# Mutations in a minibinder against a DUF1841 family protein

The target was a DUF1841 family protein.

Target sequence: MEKNQEIQLRLSRAWNETMGSSQRRRIQEVWKKTKEKKELSPEDKRLAKILQEHNEYHKIWESVPASPNRSAGEQNPYLHVYLHLAIENQIAEENPRQVNRYISRRISQGVDRHNAIHEVVAIFSEYLFDALRYRKPFDRLSYIQKLSEMSEKIT

Starting binder: MRPSRFERDVLMIFFLLLEEMFEGIEKLAKEAREAKNPEERRRLLDEIDEFLDIVLDLIKKNPPAFRRLFFRRRR

A model of the two together, with the target as the first chain:
Amino acid sequence: MEKNQEIQLRLSRAWNETMGSSQRRRIQEVWKKTKEKKELSPEDKRLAKILQEHNEYHKIWESVPASPNRSAGEQNPYLHVYLHLAIENQIAEENPRQVNRYISRRISQGVDRHNAIHEVVAIFSEYLFDALRYRKPFDRLSYIQKLSEMSEKIT
Amino acid sequence: MRPSRFERDVLMIFFLLLEEMFEGIEKLAKEAREAKNPEERRRLLDEIDEFLDIVLDLIKKNPPAFRRLFFRRRR
């Protein structure tokens, strides 16, 4: 019990030093460069566009982030932005193409692109959380099938 | 074989989700330290232990690249 807790605290510390804090810092650095009109790498340009589209979070990017709550229930703005970035990367790579098809169809039906992407984020998140809950790999084939089904139902 | 952008993004999102879980543990630990009675403190510590077991299990059962990134050290 006590040994297990010590190991967990070490893991949490290592995590904060290597991954979570660096990803939050990346968002803050990209936002600063965006405001100062400095050049961004191609990857960071996509992130910058997403940050500009989320006006409700601008103050968060400009400050040291508070500690997030437990993983239950509250929206994490950093997680949200990275989910959005993942969908933008899928669109850019046409991988899976079913994302591009879904977005195009929703736009043709009068949904703005930003909201169409949030619809895909919700679907993508479903399969991410299933993978964590049931301790299995992300089910790419079911994700693709769901996108196709949703696209057909919208017609 | 190199992971696709899709696979790298999935892995990155898993790391962010794990960060949320670890920060939840930290919050519970703070509450346990500040608990006014021993029964409440014990309950919170038991909850932390259970949550830690879940997090470790997730780390062990995911792909090795996931564990490597989690245990990566700075130079």

All structures and binding effects described here came from computation, and none was measured.

1. F15T/E19G/A29N was predicted to tighten the binder's grip on the target. All three mutations lay in helix 1. T15 kept the phenylalanine's contacts with target W15 and M19, while G19 gave up a salt bridge to target R24 and only grazed W15. N29 added a hydrogen bond to target Q8, where alanine had made no steady contact. The new bond or reduced crowding near W15 may have helped, but the mutations were not tested separately. This mutant became the parent, the design on which further mutations were made.

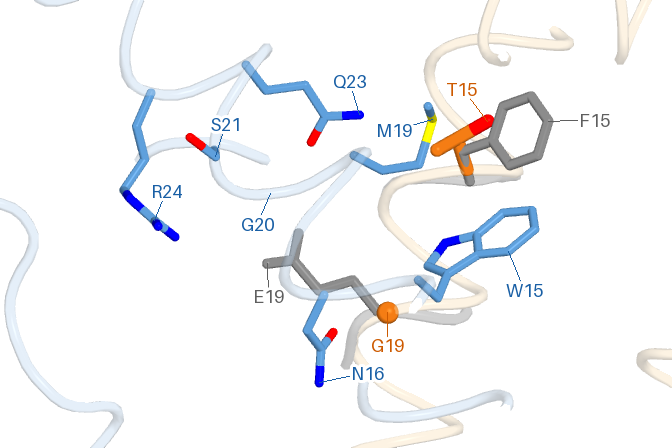
Binder mutations F15T/E19G, with old side chains in gray, new ones in orange, and target residues including W15, M19 and R24 in blue. Each close-up shows one of several predicted models, with close polar atoms joined by dashes; the text counts only contacts that most of the models share.

2. D9E/F22V/K61E was flagged for lower predicted affinity, and the parent was kept. In the parent, D9 hydrogen-bonded to target N89, F22 lay against target L11, S12 and W15, and K61 in helix 2 bonded to the backbone of target R135. The mutant could not be placed reliably on the target, so the loss of aromatic bulk at position 22 was only one possible cause.

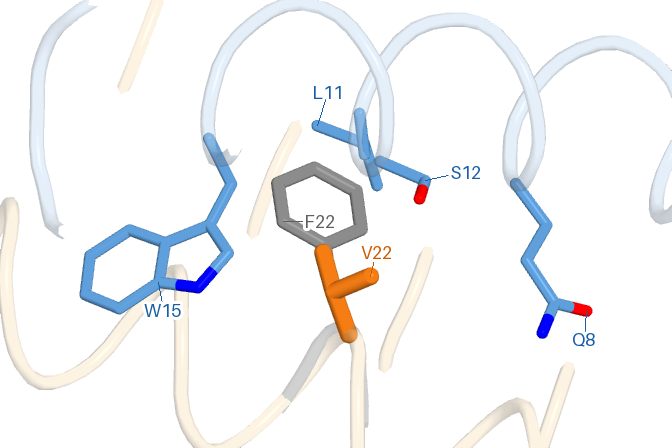
F22V with target Q8, L11, S12 and W15.

3. Our calculations indicated that F6L/L18A/E20H disfavored complex formation, and it was dropped. The parent's F6 sat among target Q90, P96, F124, F138, R140 and Y143, a partly aromatic pocket suited to a phenyl ring. L18 touched target W15, and E20 made a salt bridge to target R70 and a hydrogen bond to N76. This mutant also lacked a dependable bound structure, leaving the cause open.

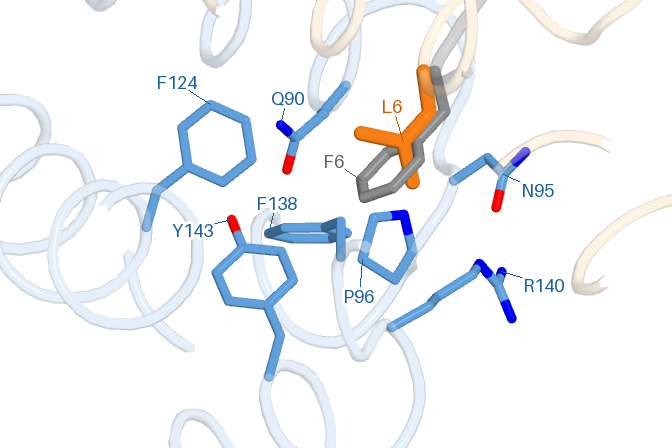
F6L with target P96, F124, F138 and Y143.

4. Predicted binding placed L17M/D53S/L58F above the parent. In helix 1, the flexible M17 kept leucine's contacts with target L79, F129 and L132 and also reached L128. In helix 2, S53 hydrogen-bonded to target R135, which aspartate had only brushed, and F58 rested on target L132 as leucine had. Fuller hydrophobic packing and the new bond were both plausible contributors. All three mutations were carried forward.

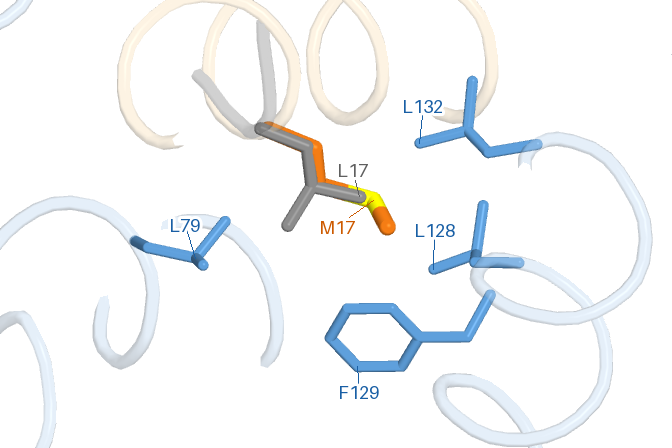
L17M with target L79, L128, F129 and L132.

5. The E20K mutant was built from this new parent and was modelled as neither a stronger nor a weaker binder. Reversing the charge removed the salt bridge to target R70 and the hydrogen bond to target N76, leaving a glancing contact with target E74. Those polar links apparently added little net binding, perhaps because water competed for them. The parent retained E20.

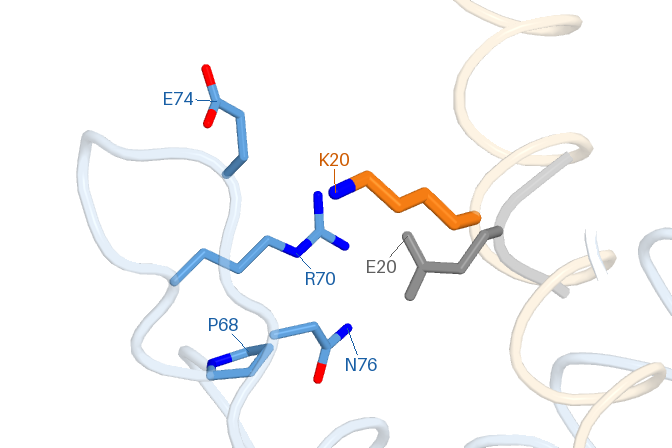
E20K with target R70, E74 and N76.

6. With L16N/E20F/E26F applied, binding was expected to fall. In helix 1, N16 hydrogen-bonded to target Q23 and still touched L79, but lost leucine's contact with target Y82. F20 leaned on target N76 without glutamate's polar bonds, and F26 traded a hydrogen bond to target S12 for packing against Q8, L9 and S12. Since E20's bonds had seemed dispensable, the lost hydrophobic contact at position 16 was a reasonable but unproven suspect. The mutant was discarded.

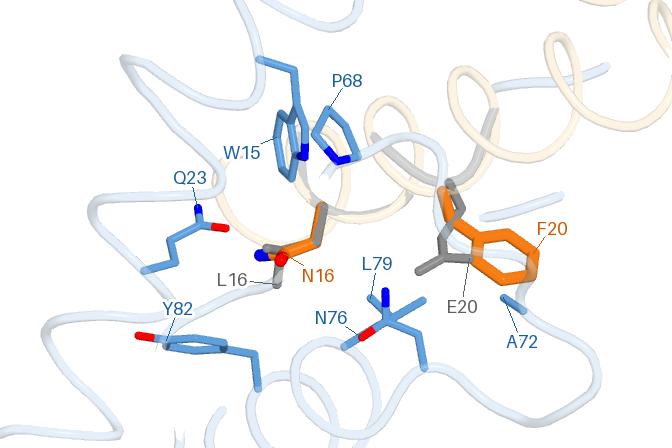
L16N/E20F with target Q23, N76, L79 and Y82.

7. K27Q neither tightened nor loosened the predicted grip. This helix 1 position lay at the rim of the interface, where lysine skimmed target R70 and glutamine skimmed target N69, so there was probably little to gain or lose. Elsewhere, binder L69 picked up a contact with target M19 without evident benefit. The parent stayed.

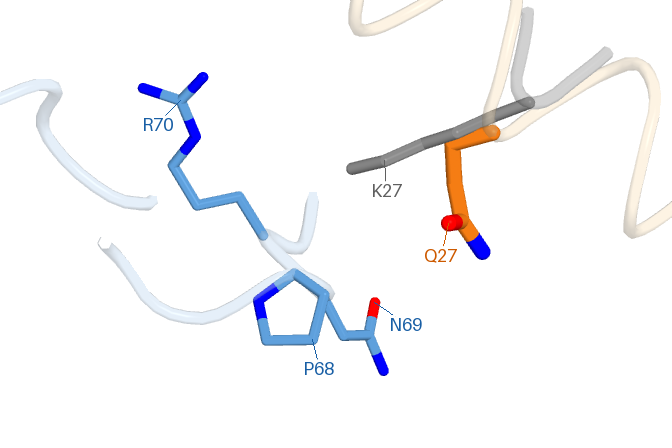
K27Q with target P68, N69 and R70.

8. For F6H/L52Y/K61R, predicted affinity came out flat. The smaller, more polar H6 kept only target F138 from phenylalanine's pocket. Y52 touched target Q8 as leucine had, and R61 exchanged the backbone bond to target R135 for contact with K136. Binder V10 gained target L128, binder I59 and F70 gained target L11, and binder I25 lost target Q8. The gains may have offset the emptier pocket, though the contacts alone did not settle this. None of the mutations was kept.

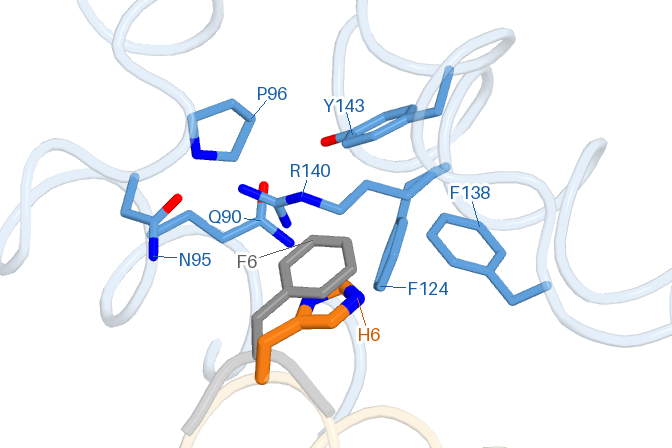
F6H with target Q90, F124, F138 and Y143.

9. Our calculations indicated that F14Q strongly favored complex formation. In helix 1, the phenylalanine had lain against target L128, A131, L132 and F138. Glutamine kept L128 and L132 and added a hydrogen bond to the backbone of L128. Other binder residues gained contacts too: V10 with target L128, E20 with target L79, and M21 with target L132. The slimmer amide probably anchored the helix while letting it settle more closely than the ring had allowed. This mutant became the parent.

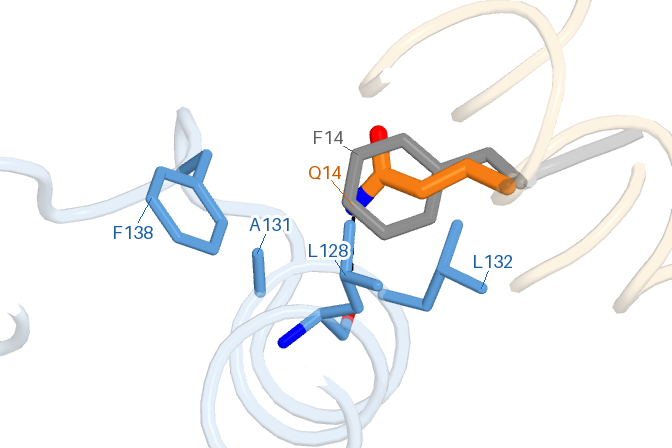
F14Q with target L128, A131, L132 and F138.

10. Modelling placed L45V level with the parent. The leucine, in helix 2, had touched only target M1, and the shorter valine made no lasting contact. Chain ends are often mobile, which may explain why losing this contact cost nothing apparent. The mutation was not adopted.

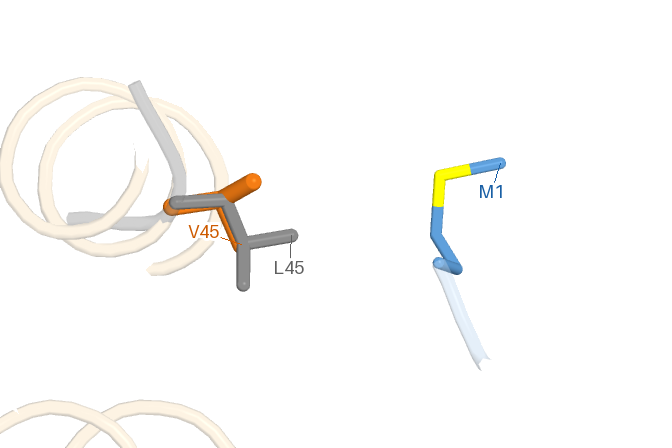
L45V with target M1.

11. The F6W mutant, built from the same parent, was predicted to be the weaker binder. Tryptophan still met target Q90, F124, F138 and Y143 but lost P96 and R140. The neighboring binder V10 also lost target F124 and F138, suggesting that the larger ring fitted poorly and disturbed the packing around it. New contacts by binder M12, T15 and M17 did not make up the difference, and F6 stayed.

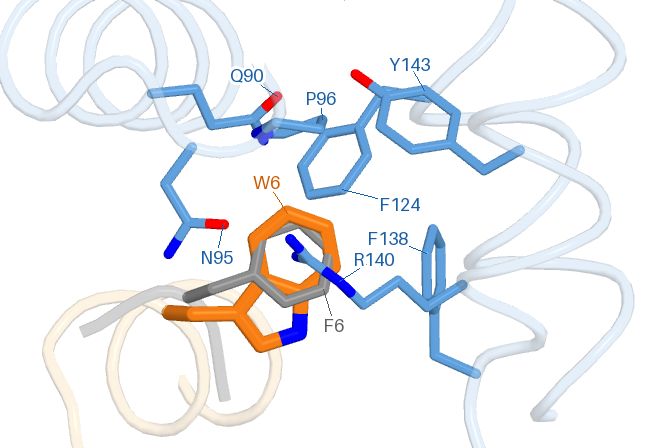
F6W with target P96, F124, F138 and R140.

12. With I54F applied, computed binding was greatly reduced. In helix 2, isoleucine had nestled against target L132 and R133, whereas phenylalanine met L132 and R135. Binder S53 lost its hydrogen bond to target R135, D57 lost its contact with the same arginine, and E20 lost target L79. Despite a few gains along helix 1, the bulky ring seemed to disrupt the arrangement around R135. It was rejected.

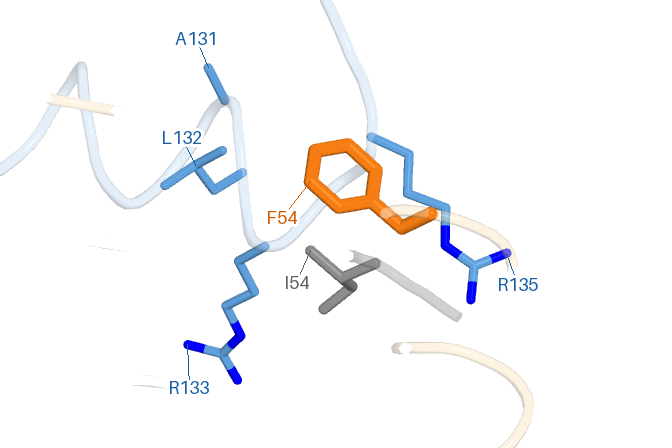
I54F with target A131, L132, R133 and R135.

13. The predicted grip of R5Q/R33D/K61R was no tighter or looser than the parent's. Near the start of helix 1, Q5 lost arginine's salt bridge to target E43 but stayed against target N89 and E93. Position 33 had no steady contact before or after, and R61 again swapped the backbone bond to target R135 for contact with K136. Neither lost bond appeared essential in this combination. The parent was unchanged.

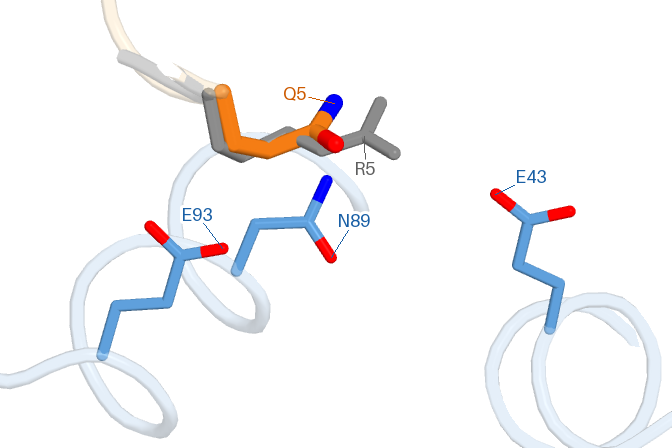
R5Q with target E43, N89 and E93.

14. F6W/E20D/L45R registered a drop in predicted affinity and was set aside. D20 preserved the bonds to target R70 and N76 but no longer reached L79, and R45 scarcely met target M1. W6 again lost target P96 and R140, while binder V10 again lost target F124 and F138. Because F6W alone had also been unfavorable, it was the likeliest cause.

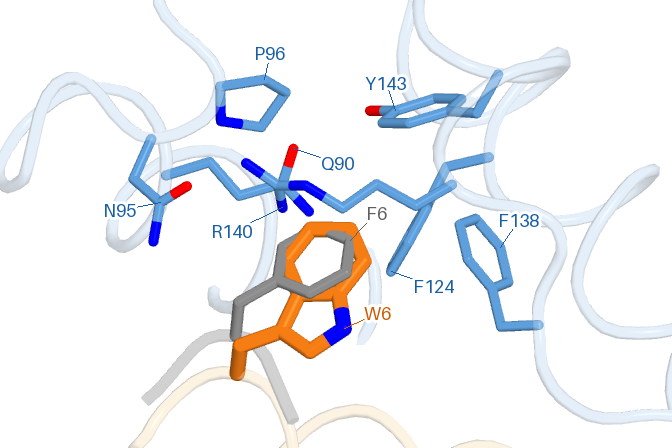
F6W with target Q90, P96, F124, F138 and Y143.

15. Our calculations indicated that R33D alone was neutral toward complex formation. Neither arginine nor aspartate at this helix 1 position engaged the target steadily, so the charge reversal probably had no interaction to disturb. It was not carried forward.

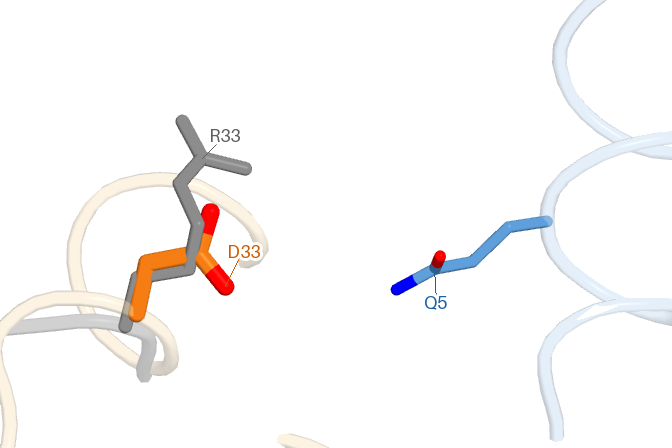
R33D with target Q5.

16. The prediction for R5Y/D9K/L56I put it below the parent, which was retained. Y5 hydrogen-bonded to target E93 but lost E43 and N89. K9 took over the salt bridge to target E43, giving up aspartate's hydrogen bond to N89 and contact with A86. In helix 2, I56 only grazed target I7 and L11, where leucine had rested on L11. The losses around N89 and L11 may have outweighed the new salt bridges, including one from binder D57 to target R135.

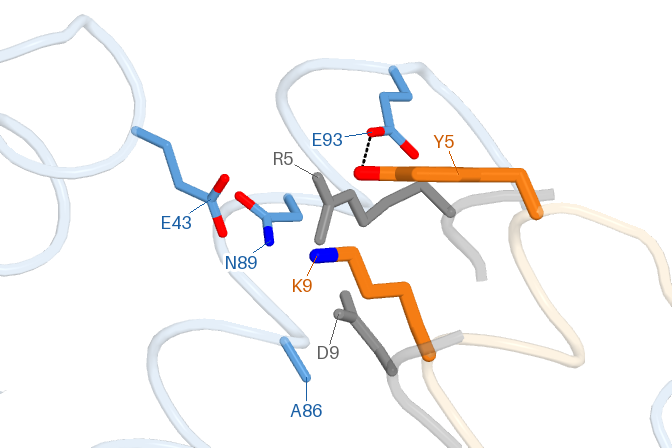
R5Y/D9K with target E43, A86, N89 and E93.

17. Built from the same parent, R5S/I13M/E20T was modelled as the weaker binder. S5 held only a hydrogen bond to target E93, and T20 lost the links to target R70 and N76. M13 added target L79 and Y82 to isoleucine's L83 and L128. Elsewhere, binder R8 gained a salt bridge to target E43, binder E23 lost one to target R70, and binder L56 left target L11. No single mutation could be blamed, and all three were dropped.

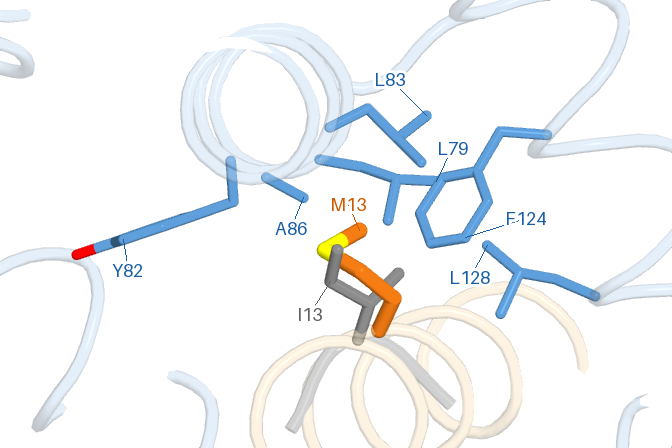
I13M with target L79, Y82, L83 and L128.

18. With R5V applied, binding was expected to weaken. Valine stayed against target N89 and E93 but lost the salt bridge to E43, which binder R8 picked up. Glutamine had kept the same two contacts in a neutral triple mutant, so the missing bridge did not fully explain the result. A short, branched, nonpolar side chain may have suited both the helix and this polar patch less well. R5 stayed.

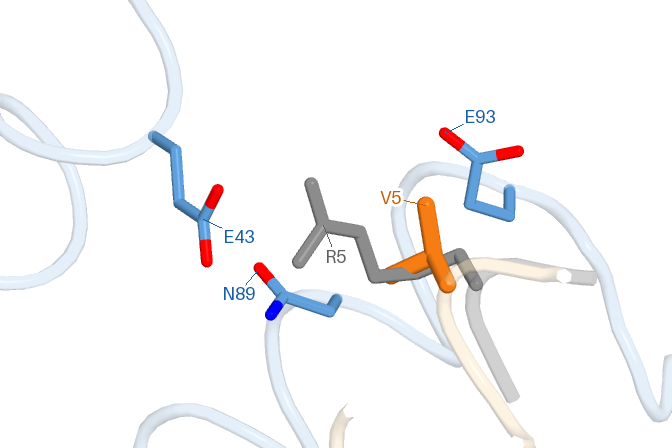
R5V with target E43, N89 and E93.

The best design overall was mutant 9, which carried F14Q/F15T/L17M/E19G/A29N/D53S/L58F. It was predicted to bind far better than the starting binder, and its interface was modelled with confidence.

Final binder: MRPSRFERDVLMIQTLMLGEMFEGIEKLNKEAREAKNPEERRRLLDEIDEFLSIVLDFIKKNPPAFRRLFFRRRR

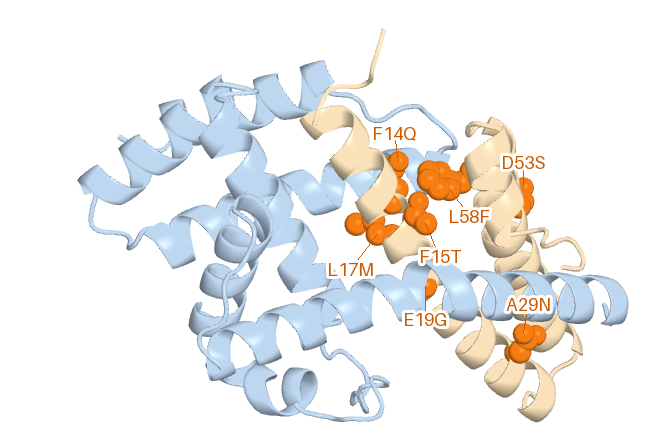
The final complex, with the target in pale blue, the binder in pale orange, and side chains that differ from the start as orange spheres.

The predictions favored a binder whose helix 1 carried most of the interface. Its hydrophobic V10, I13, L16 and M17 covered target L79, Y82, L83, F124, L128 and L132, while F22 lay against target L11 and W15. The clearest single gain came from glutamine at position 14, whose amide bonded to the backbone of target L128. Phenylalanine at position 6 suited the pocket around target F124, F138 and Y143, although histidine was tolerated in one combination. Near target N89 and E93, the predictions favored a long polar side chain at position 5, accompanied by D9.

On helix 2, they favored isoleucine at position 54 beside target L132, with S53 and D57 engaging target R135. T15/G19/N29 and M17/S53/F58 were supported only as sets. The changes to avoid were larger aromatics at positions 6 and 54 and valine at position 5, while the substitutions tried singly at positions 20, 27, 33 and 45 left predicted binding about the same.